# Reading a nanobody's interface with a thioredoxin family protein

The starting design was a 123-residue nanobody, modelled against a thioredoxin family protein from an Actinomycetes bacterium.

Target sequence: MRIELLYWDGCPSHPEALALLEDVMRSLEIDEPVSVVEVTSDADAHRLAFPGSPTIRVDGHDVDPIGSNGRPALTCRIYRTPEGKISPVPSRRQVEEALR

Starting nanobody: QVQLQESGGGLVQAGGSLRLSCAASERTFSKYSVGWFRQAPGREREFLAQILGFTDTPYYAESVKDRTTISRDNAKNTVYLEMNNLNADDTGIYFCAAKQTVTGTRISFYDYWGQGTQVTVSS

Predicted structure:
């Protein structure tokens, strides 16, 4: 299992996304390393198909595939809570389903 | 290259506490996950605790979680291990280690290791 968190330092939410990922992995008893990748240039964003910060991938698959279809860019990503509110990080359910 | 140096070992009475430090040479040390391991005489190196890069989330081995605290001072590039209520089974060489990935506690995930500091618990 290959788990990645990609971020751009211009968006402050990747520690929160990482905390969520760590907590879900612990609850599922997944003892695998997470690679944290800083995306620093538009060229790297295109090369990595980076849709915005933060991005979580499991075995190359985005935890929110519909939200990942935008142009690669150094930008902040928008997720939604189950209640429909704006969130800077994926929902817990999205992360759980990606790790199963 | 990250260079790690443990300090704070020595002789401790049973029931006492230890406080170990792991100082690092790397300015971006806050992005590294840091683990503490120990090796008792005649035994394999065992995981004790990990503090994750970026979030400083602690994780503890089940056998020590009720008496152990790991923490980090990013301004000093230093990670600390405090363990209370020591007994003779806590005698051994204590190592800090670092990796650039977060999560995962297996010894093979850690790339950089300190030289170790001896802790001896007397009865």
């Amino acid at each position: 299992m290959r788990i990645e968190l990609l971020y751009w330092d211009g968006c402050p939410s990747h520690p929160e996304a990482l905390a969520l990922l760590e907590d879900v992995m612990r609850s599922l008893e997944i003892d695998e390393p997470v690679s944290v990748v800083e995306v620093t240039s538009d060229a790297d964003a295109h090369r990595l198909a980076f849709p915005g910060s933060p991005t979580i991938r499991v075995d190359g698959h985005d935890v929110d595939p519909i939200g990942s279809n935008g142009r690669p860019a150094l930008t902040c990503r928008i997720y939604r809570t189950p209640e429909g509110k704006i969130s800077p990080v994926p929902s817990r359910r999205q992360v759980e389903e990606a790790l199963r | 290259q990250v260079q790690l140096q443990e300090s704070g070992g020595g002789l401790v009475q049973a029931g006492g506490s230890l406080r170990l430090s792991c100082a690092a040479s790397e300015r971006t040390f806050s992005k590294y996950s840091v683990g503490w391991f120990r090796q008792a005489p005649g035994r394999e190196r065992e995981f004790l605790a990990q503090i994750l890069g970026f979030t400083d989330t602690p994780y503890y081995a089940e056998s020590v979680k009720d008496r152990t605290t790991i923490s980090r001072d990013n301004a000093k590039n230093t990670v600390y291990l405090e363990m209370n209520n020591l007994n003779a089974d806590d005698t051994g060489i204590y190592f800090c280690a670092a990796k650039q990935t977060v999560t995962g506690t297996r010894i093979s995930f850690y790339d950089y290791w300190g030289q170790g500091t001896q802790v001896t618990v007397s009865s």

All structures and binding outcomes here were computed, not measured. Numbering is sequential along each chain and follows no antibody scheme.

CDR2 lay against a target helix, with L52, T55 and T57 around target E22, and F54 nestled among target Y7, H14, L18 and V36. In CDR3, V102 made a backbone-to-backbone hydrogen bond with target V34, while its neighbours followed the target loop from D31 to V34. CDR1 added a salt bridge from K31 to target E38.

## Trial 1: G104A

Consider G104A, in CDR3: relative to the starting design, predicted affinity fell sharply. The glycine had only grazed target D31 and E32, yet the alanine variant had no reliable pose. Perhaps the loop needed a backbone conformation that glycine adopts most easily.

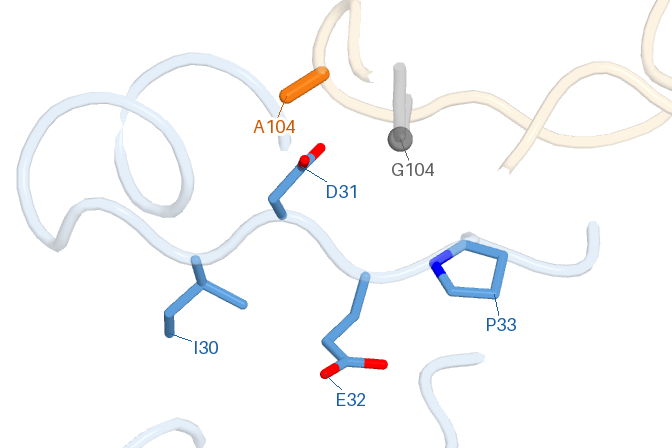
G104A by target I30 to P33, with the old side chain gray, the new one orange and target residues blue. Each close-up shows one of several predicted models, with close polar atoms joined by dashes; only those that persist from model to model count as bonds in the text.

## Trial 2: T103H

So, T103H versus the starting design: the variant was predicted to bind tighter. In CDR3, threonine had touched target E22 and hydrogen-bonded to the E32 and V34 backbone. Histidine bonded to the target's I30 backbone instead and rested against E22, M25 and D31, its ring probably filling the site better. This became the working design.

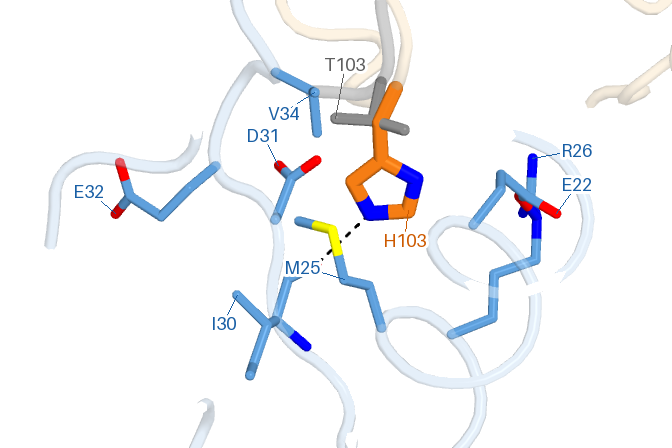
T103H among target E22, M25, I30, D31, E32 and V34.

## Trial 3: K31L/L52I/F54I

When K31L/L52I/F54I was introduced, the modelled complex was far weaker, with no dependable pose. Leucine could not reproduce K31's salt bridge to target E38 or hydrogen bond to target Y7, and CDR2 lost the F54 ring while changing shape beside target E22. Any of these could have mattered.

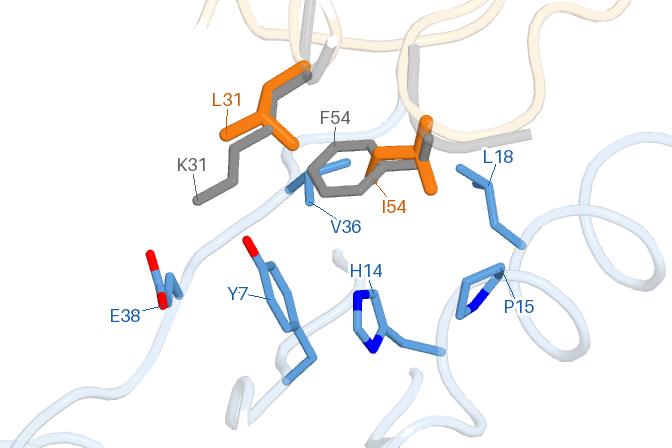
F54I and K31L with target Y7, H14, L18, V36 and E38.

## Trial 4: F54P/T55D/G104K

Benchmarked against the working design, F54P/T55D/G104K ranked far lower for predicted binding and could not be placed convincingly. It removed the aromatic ring, put a charge where T55 had met target L18, and replaced the CDR3 glycine, so the causes could not be separated.

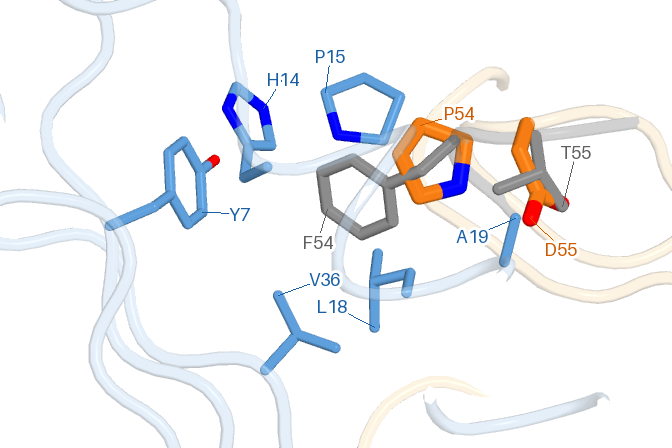
F54P and T55D laid onto the earlier pose, near target Y7, H14, L18 and A19.

## Trial 5: T55R

Predicted affinity following T55R turned out lower. Threonine had leaned on target L18, whereas arginine lay against target P15 and A19, and neighbouring F54 lost touch with target H14. The long side chain may have unsettled CDR2 on the helix.

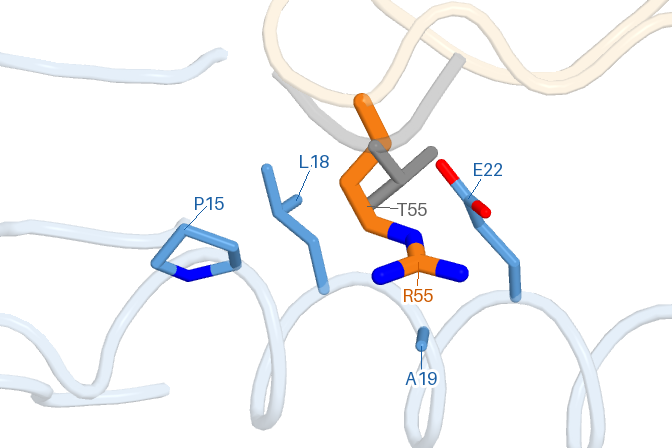
T55R beside target P15, L18, A19 and E22.

## Trial 6: F54R

Consider F54R: relative to the working design, computed affinity was lowered. Arginine hydrogen-bonded to target Y7 and still reached V36, but gave up the ring's contacts with H14 and L18. Binder K31 also lost its salt bridge. New CDR3 contacts with target D31 and E32 apparently did not compensate.

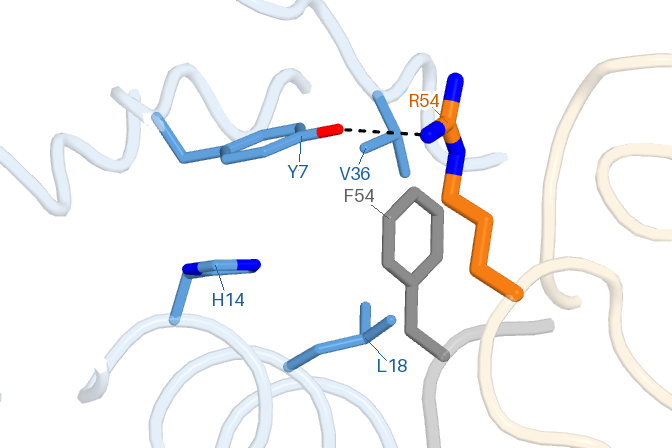
F54R among target Y7, H14, L18 and V36.

## Trial 7: T57I

So, T57I versus the working design: the variant was predicted to bind far tighter. By this stage the CDR2 threonine had no lasting target contact, while isoleucine settled against target A19 and E22. It plausibly covered the alanine methyl and the glutamate's nonpolar stem. The mutation was kept.

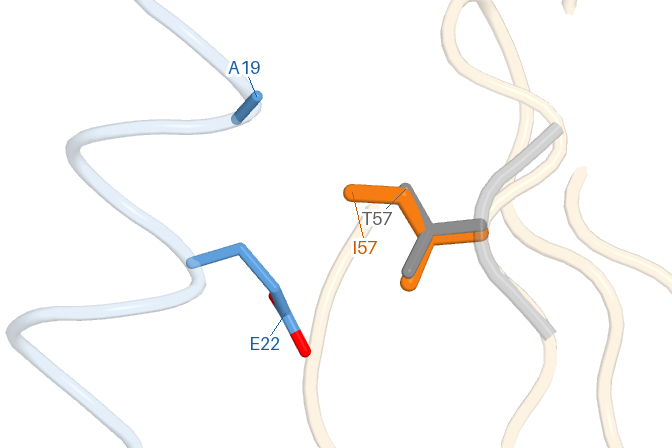
T57I beside target A19 and E22.

## Trial 8: F54D

When F54D was introduced, the predicted complex was much weaker, and no credible pose emerged. Phenylalanine had covered target Y7, H14, L18 and V36. A short carboxylate, costly to strip of water, was probably a poor match for that largely nonpolar patch.

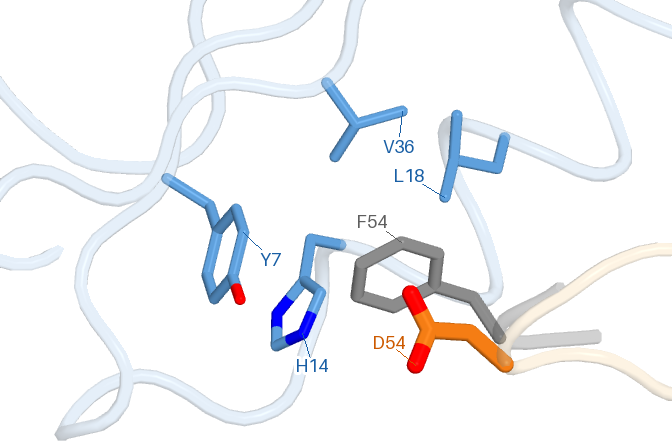
F54D laid onto the earlier pose, with target Y7, H14, L18 and V36.

## Trial 9: T101S/V102E/T105R

Against the working design, T101S/V102E/T105R ranked far lower for predicted binding, with no settled pose. T101 had rested on target P33 and V34, and V102 on target V34 and V36. Putting a charge there was a plausible cause, though none of these CDR3 mutations was tested alone.

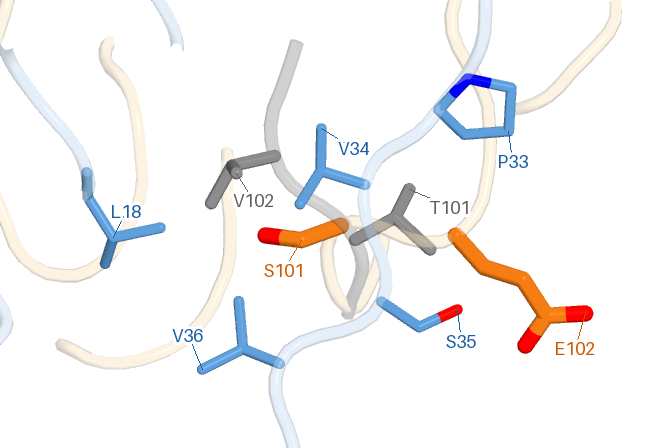
V102E and T101S laid onto the earlier pose, near target L18, P33, V34 and V36.

## Trial 10: L52S

Computed affinity following L52S turned out higher. Leucine had simply pressed against target E22, whereas serine hydrogen-bonded to it. Binder T55 also gained a bond to E22 and contact with target A19, and the binder's P58 backbone bonded to target R26, although H103 let go of E22. A small hydroxyl seemed to suit the carboxylate better, and the serine was carried forward.

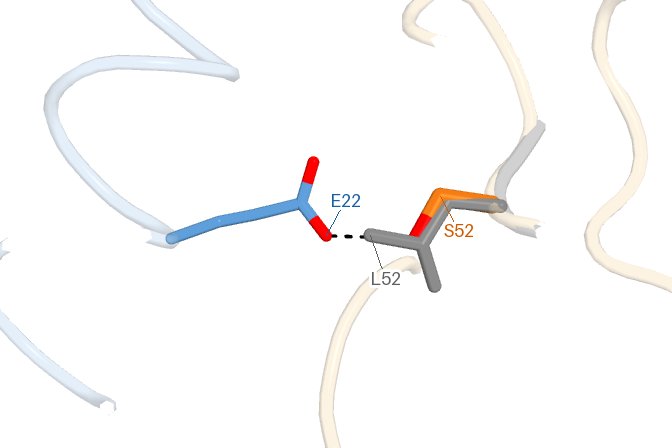
L52S beside target E22.

## Trial 11: G104R

Consider G104R: predicted affinity dropped far below the working design's. Where glycine had skimmed the target loop, arginine lay along it and formed salt bridges with D31 and E32. However, binder V102 lost target V36, and binder P58 and T105 lost backbone hydrogen bonds. Accommodating a side chain probably distorted the fit, however complementary its charge.

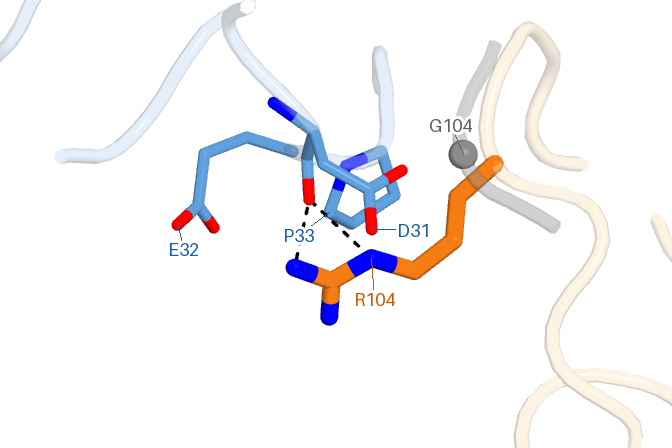
G104R with target D31, E32 and P33.

## Trial 12: V102S

So, V102S versus the working design: the variant was predicted to bind more weakly. Serine kept the backbone bond to target V34, touched L18 and hydrogen-bonded to E22, but lost valine's packing against V34 and V36. CDR2 shed contacts too. The polar gain apparently could not replace the hydrophobic fit.

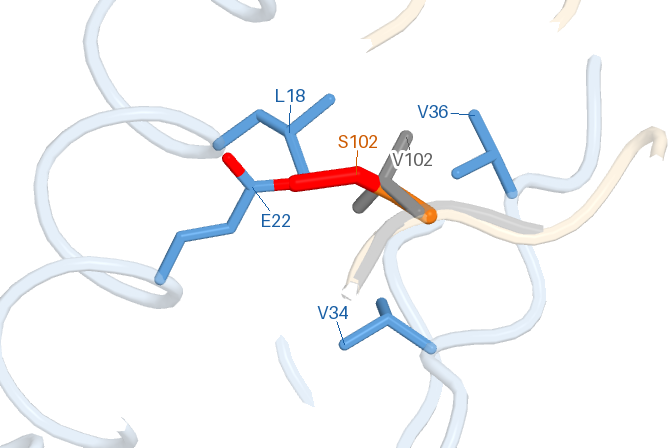
V102S among target L18, E22, V34 and V36.

## Trial 13: F54Y/D56G/I107A

When F54Y/D56G/I107A was introduced, the modelled complex was tighter. Tyrosine kept the ring's contacts with target Y7, H14, L18 and V36, while binder positions 56 and 107 made no persistent contact before or after. V102 gained target L18 and H103 regained target E22, as CDR2 lost some contacts with E22 and R26. No single mutation could be credited, and all three were kept.

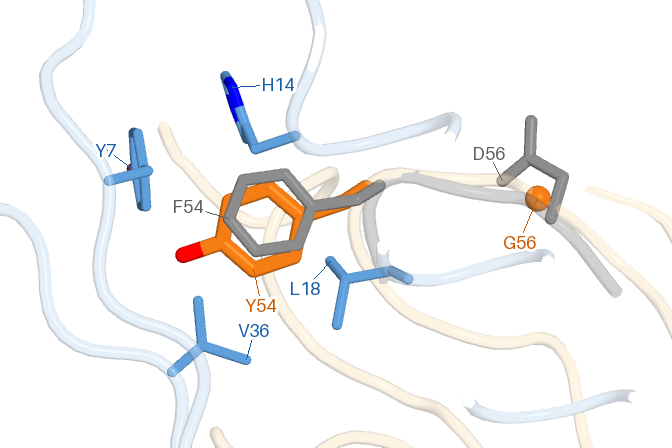
F54Y and D56G with target Y7, H14, L18 and V36.

## Trial 14: S52D/V102M/G104L

Benchmarked against the working design, S52D/V102M/G104L ranked far lower for predicted binding and lacked a trustworthy pose. Aspartate put a like charge where serine had bonded to target E22, methionine lengthened a well-packed side chain, and leucine replaced the glycine. Each was a plausible liability.

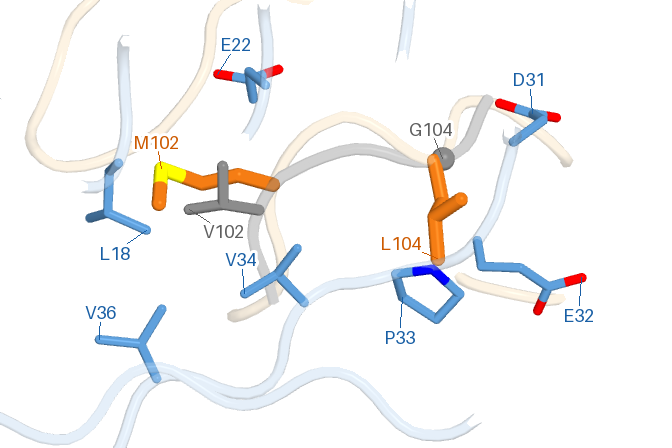
V102M and G104L laid onto the earlier pose, near target L18, E22, D31 to V34, and V36.

## Trial 15: R106G

Predicted affinity following R106G was essentially unchanged. Both residues merely brushed target D31, so this CDR3 arginine, salt-bridged to target E32 at the start, now seemed dispensable. The working design retained it.

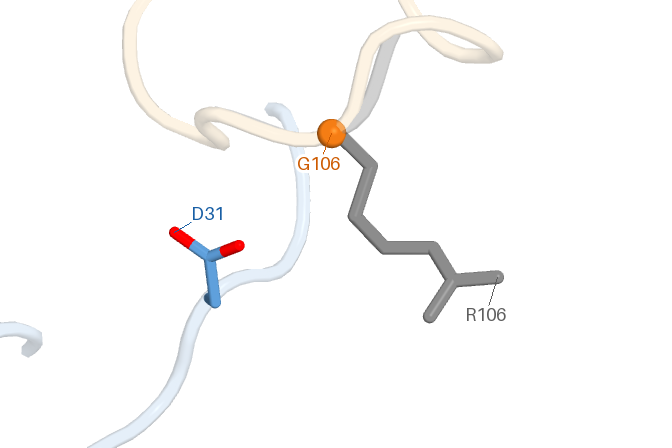
R106G beside target D31.

## Trial 16: T105K

Consider T105K: relative to the working design, expected affinity was lowered. The CDR3 backbone bond to target D31 survived, but threonine's additional hydrogen bond gave way to simple packing. A well-placed hydroxyl seemed more useful there than a flexible positive charge.

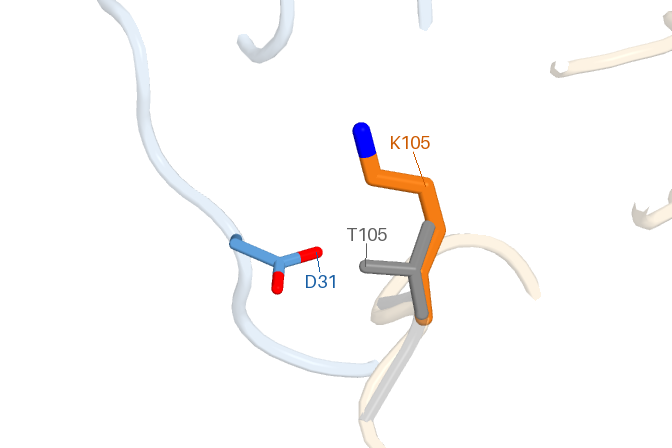
T105K beside target D31.

## Trial 17: V102F

So, V102F versus the working design: predicted binding was far weaker. Phenylalanine kept the backbone bond and contact with target L18 and E22, but packed against V34 in place of V36, while binder Y54 lost target H14. Crowding was a possible cause, though these modest shifts hardly explained so large a drop.

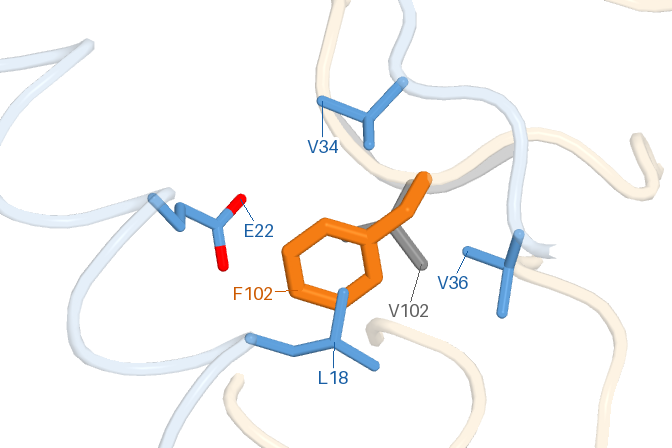
V102F among target L18, E22, V34 and V36.

## Trial 18: T55S

When T55S was introduced, predicted binding was about the same. Of threonine's target partners P15, L18 and A19, serine kept only A19, and binder H103 lost its hydrogen bond to target E22. These losses apparently cost little, and the threonine stayed.

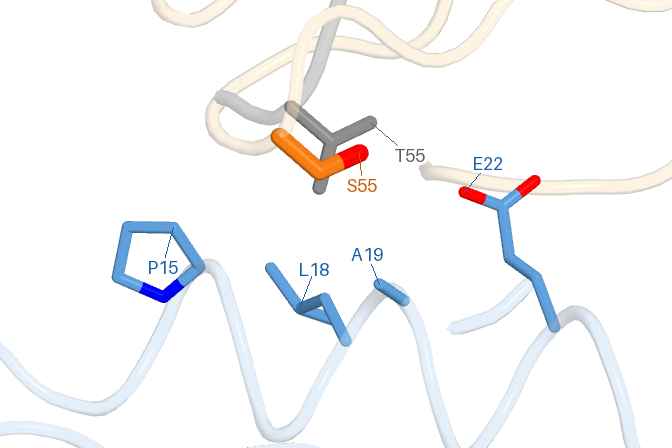
T55S beside target P15, L18, A19 and E22.

## The resulting design and what the target wants

The best design carried L52S/F54Y/D56G/T57I/T103H/I107A. It was predicted to bind far better than the start, with a confidently modelled interface.

Final sequence: QVQLQESGGGLVQAGGSLRLSCAASERTFSKYSVGWFRQAPGREREFLAQISGYTGIPYYAESVKDRTTISRDNAKNTVYLEMNNLNADDTGIYFCAAKQTVHGTRASFYDYWGQGTQVTVSS

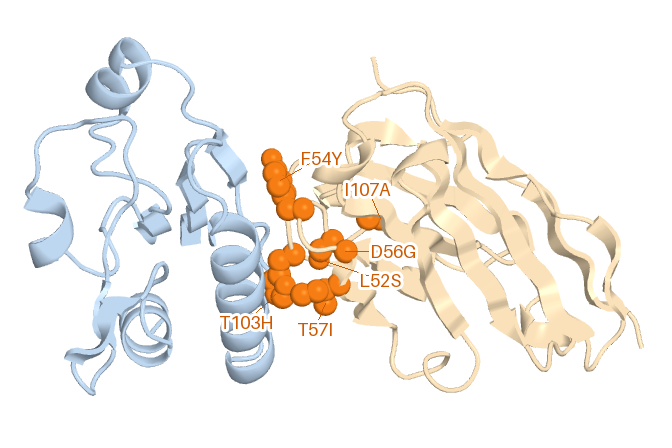
The whole final complex, with the target pale blue, the binder pale orange and side chains that differ from the start as orange spheres.

In CDR2, the predictions favored an aromatic ring at 54 against target Y7, H14, L18 and V36, a small hydrogen-bond donor at 52 for target E22, and a hydrophobic side chain at 57 over target A19. Position 55 accepted threonine or serine. In CDR1, K31 paired with target E38, though it was never mutated alone.

In CDR3, they favored a compact hydrophobe at 102, backbone-bonded to target V34, then histidine at 103 reaching target E22, M25 and I30, glycine at 104, and threonine at 105 bonding to target D31. Binder T101 and F109 rested on target P33.

The predictions argued against a charge at 54, long basic residues at 55 or 105, a polar or bulky residue at 102, and every side chain tried at 104. Although the site was acidic, added positive charge never improved predicted binding, and close fit with well-placed hydrogen bonds appeared to matter more.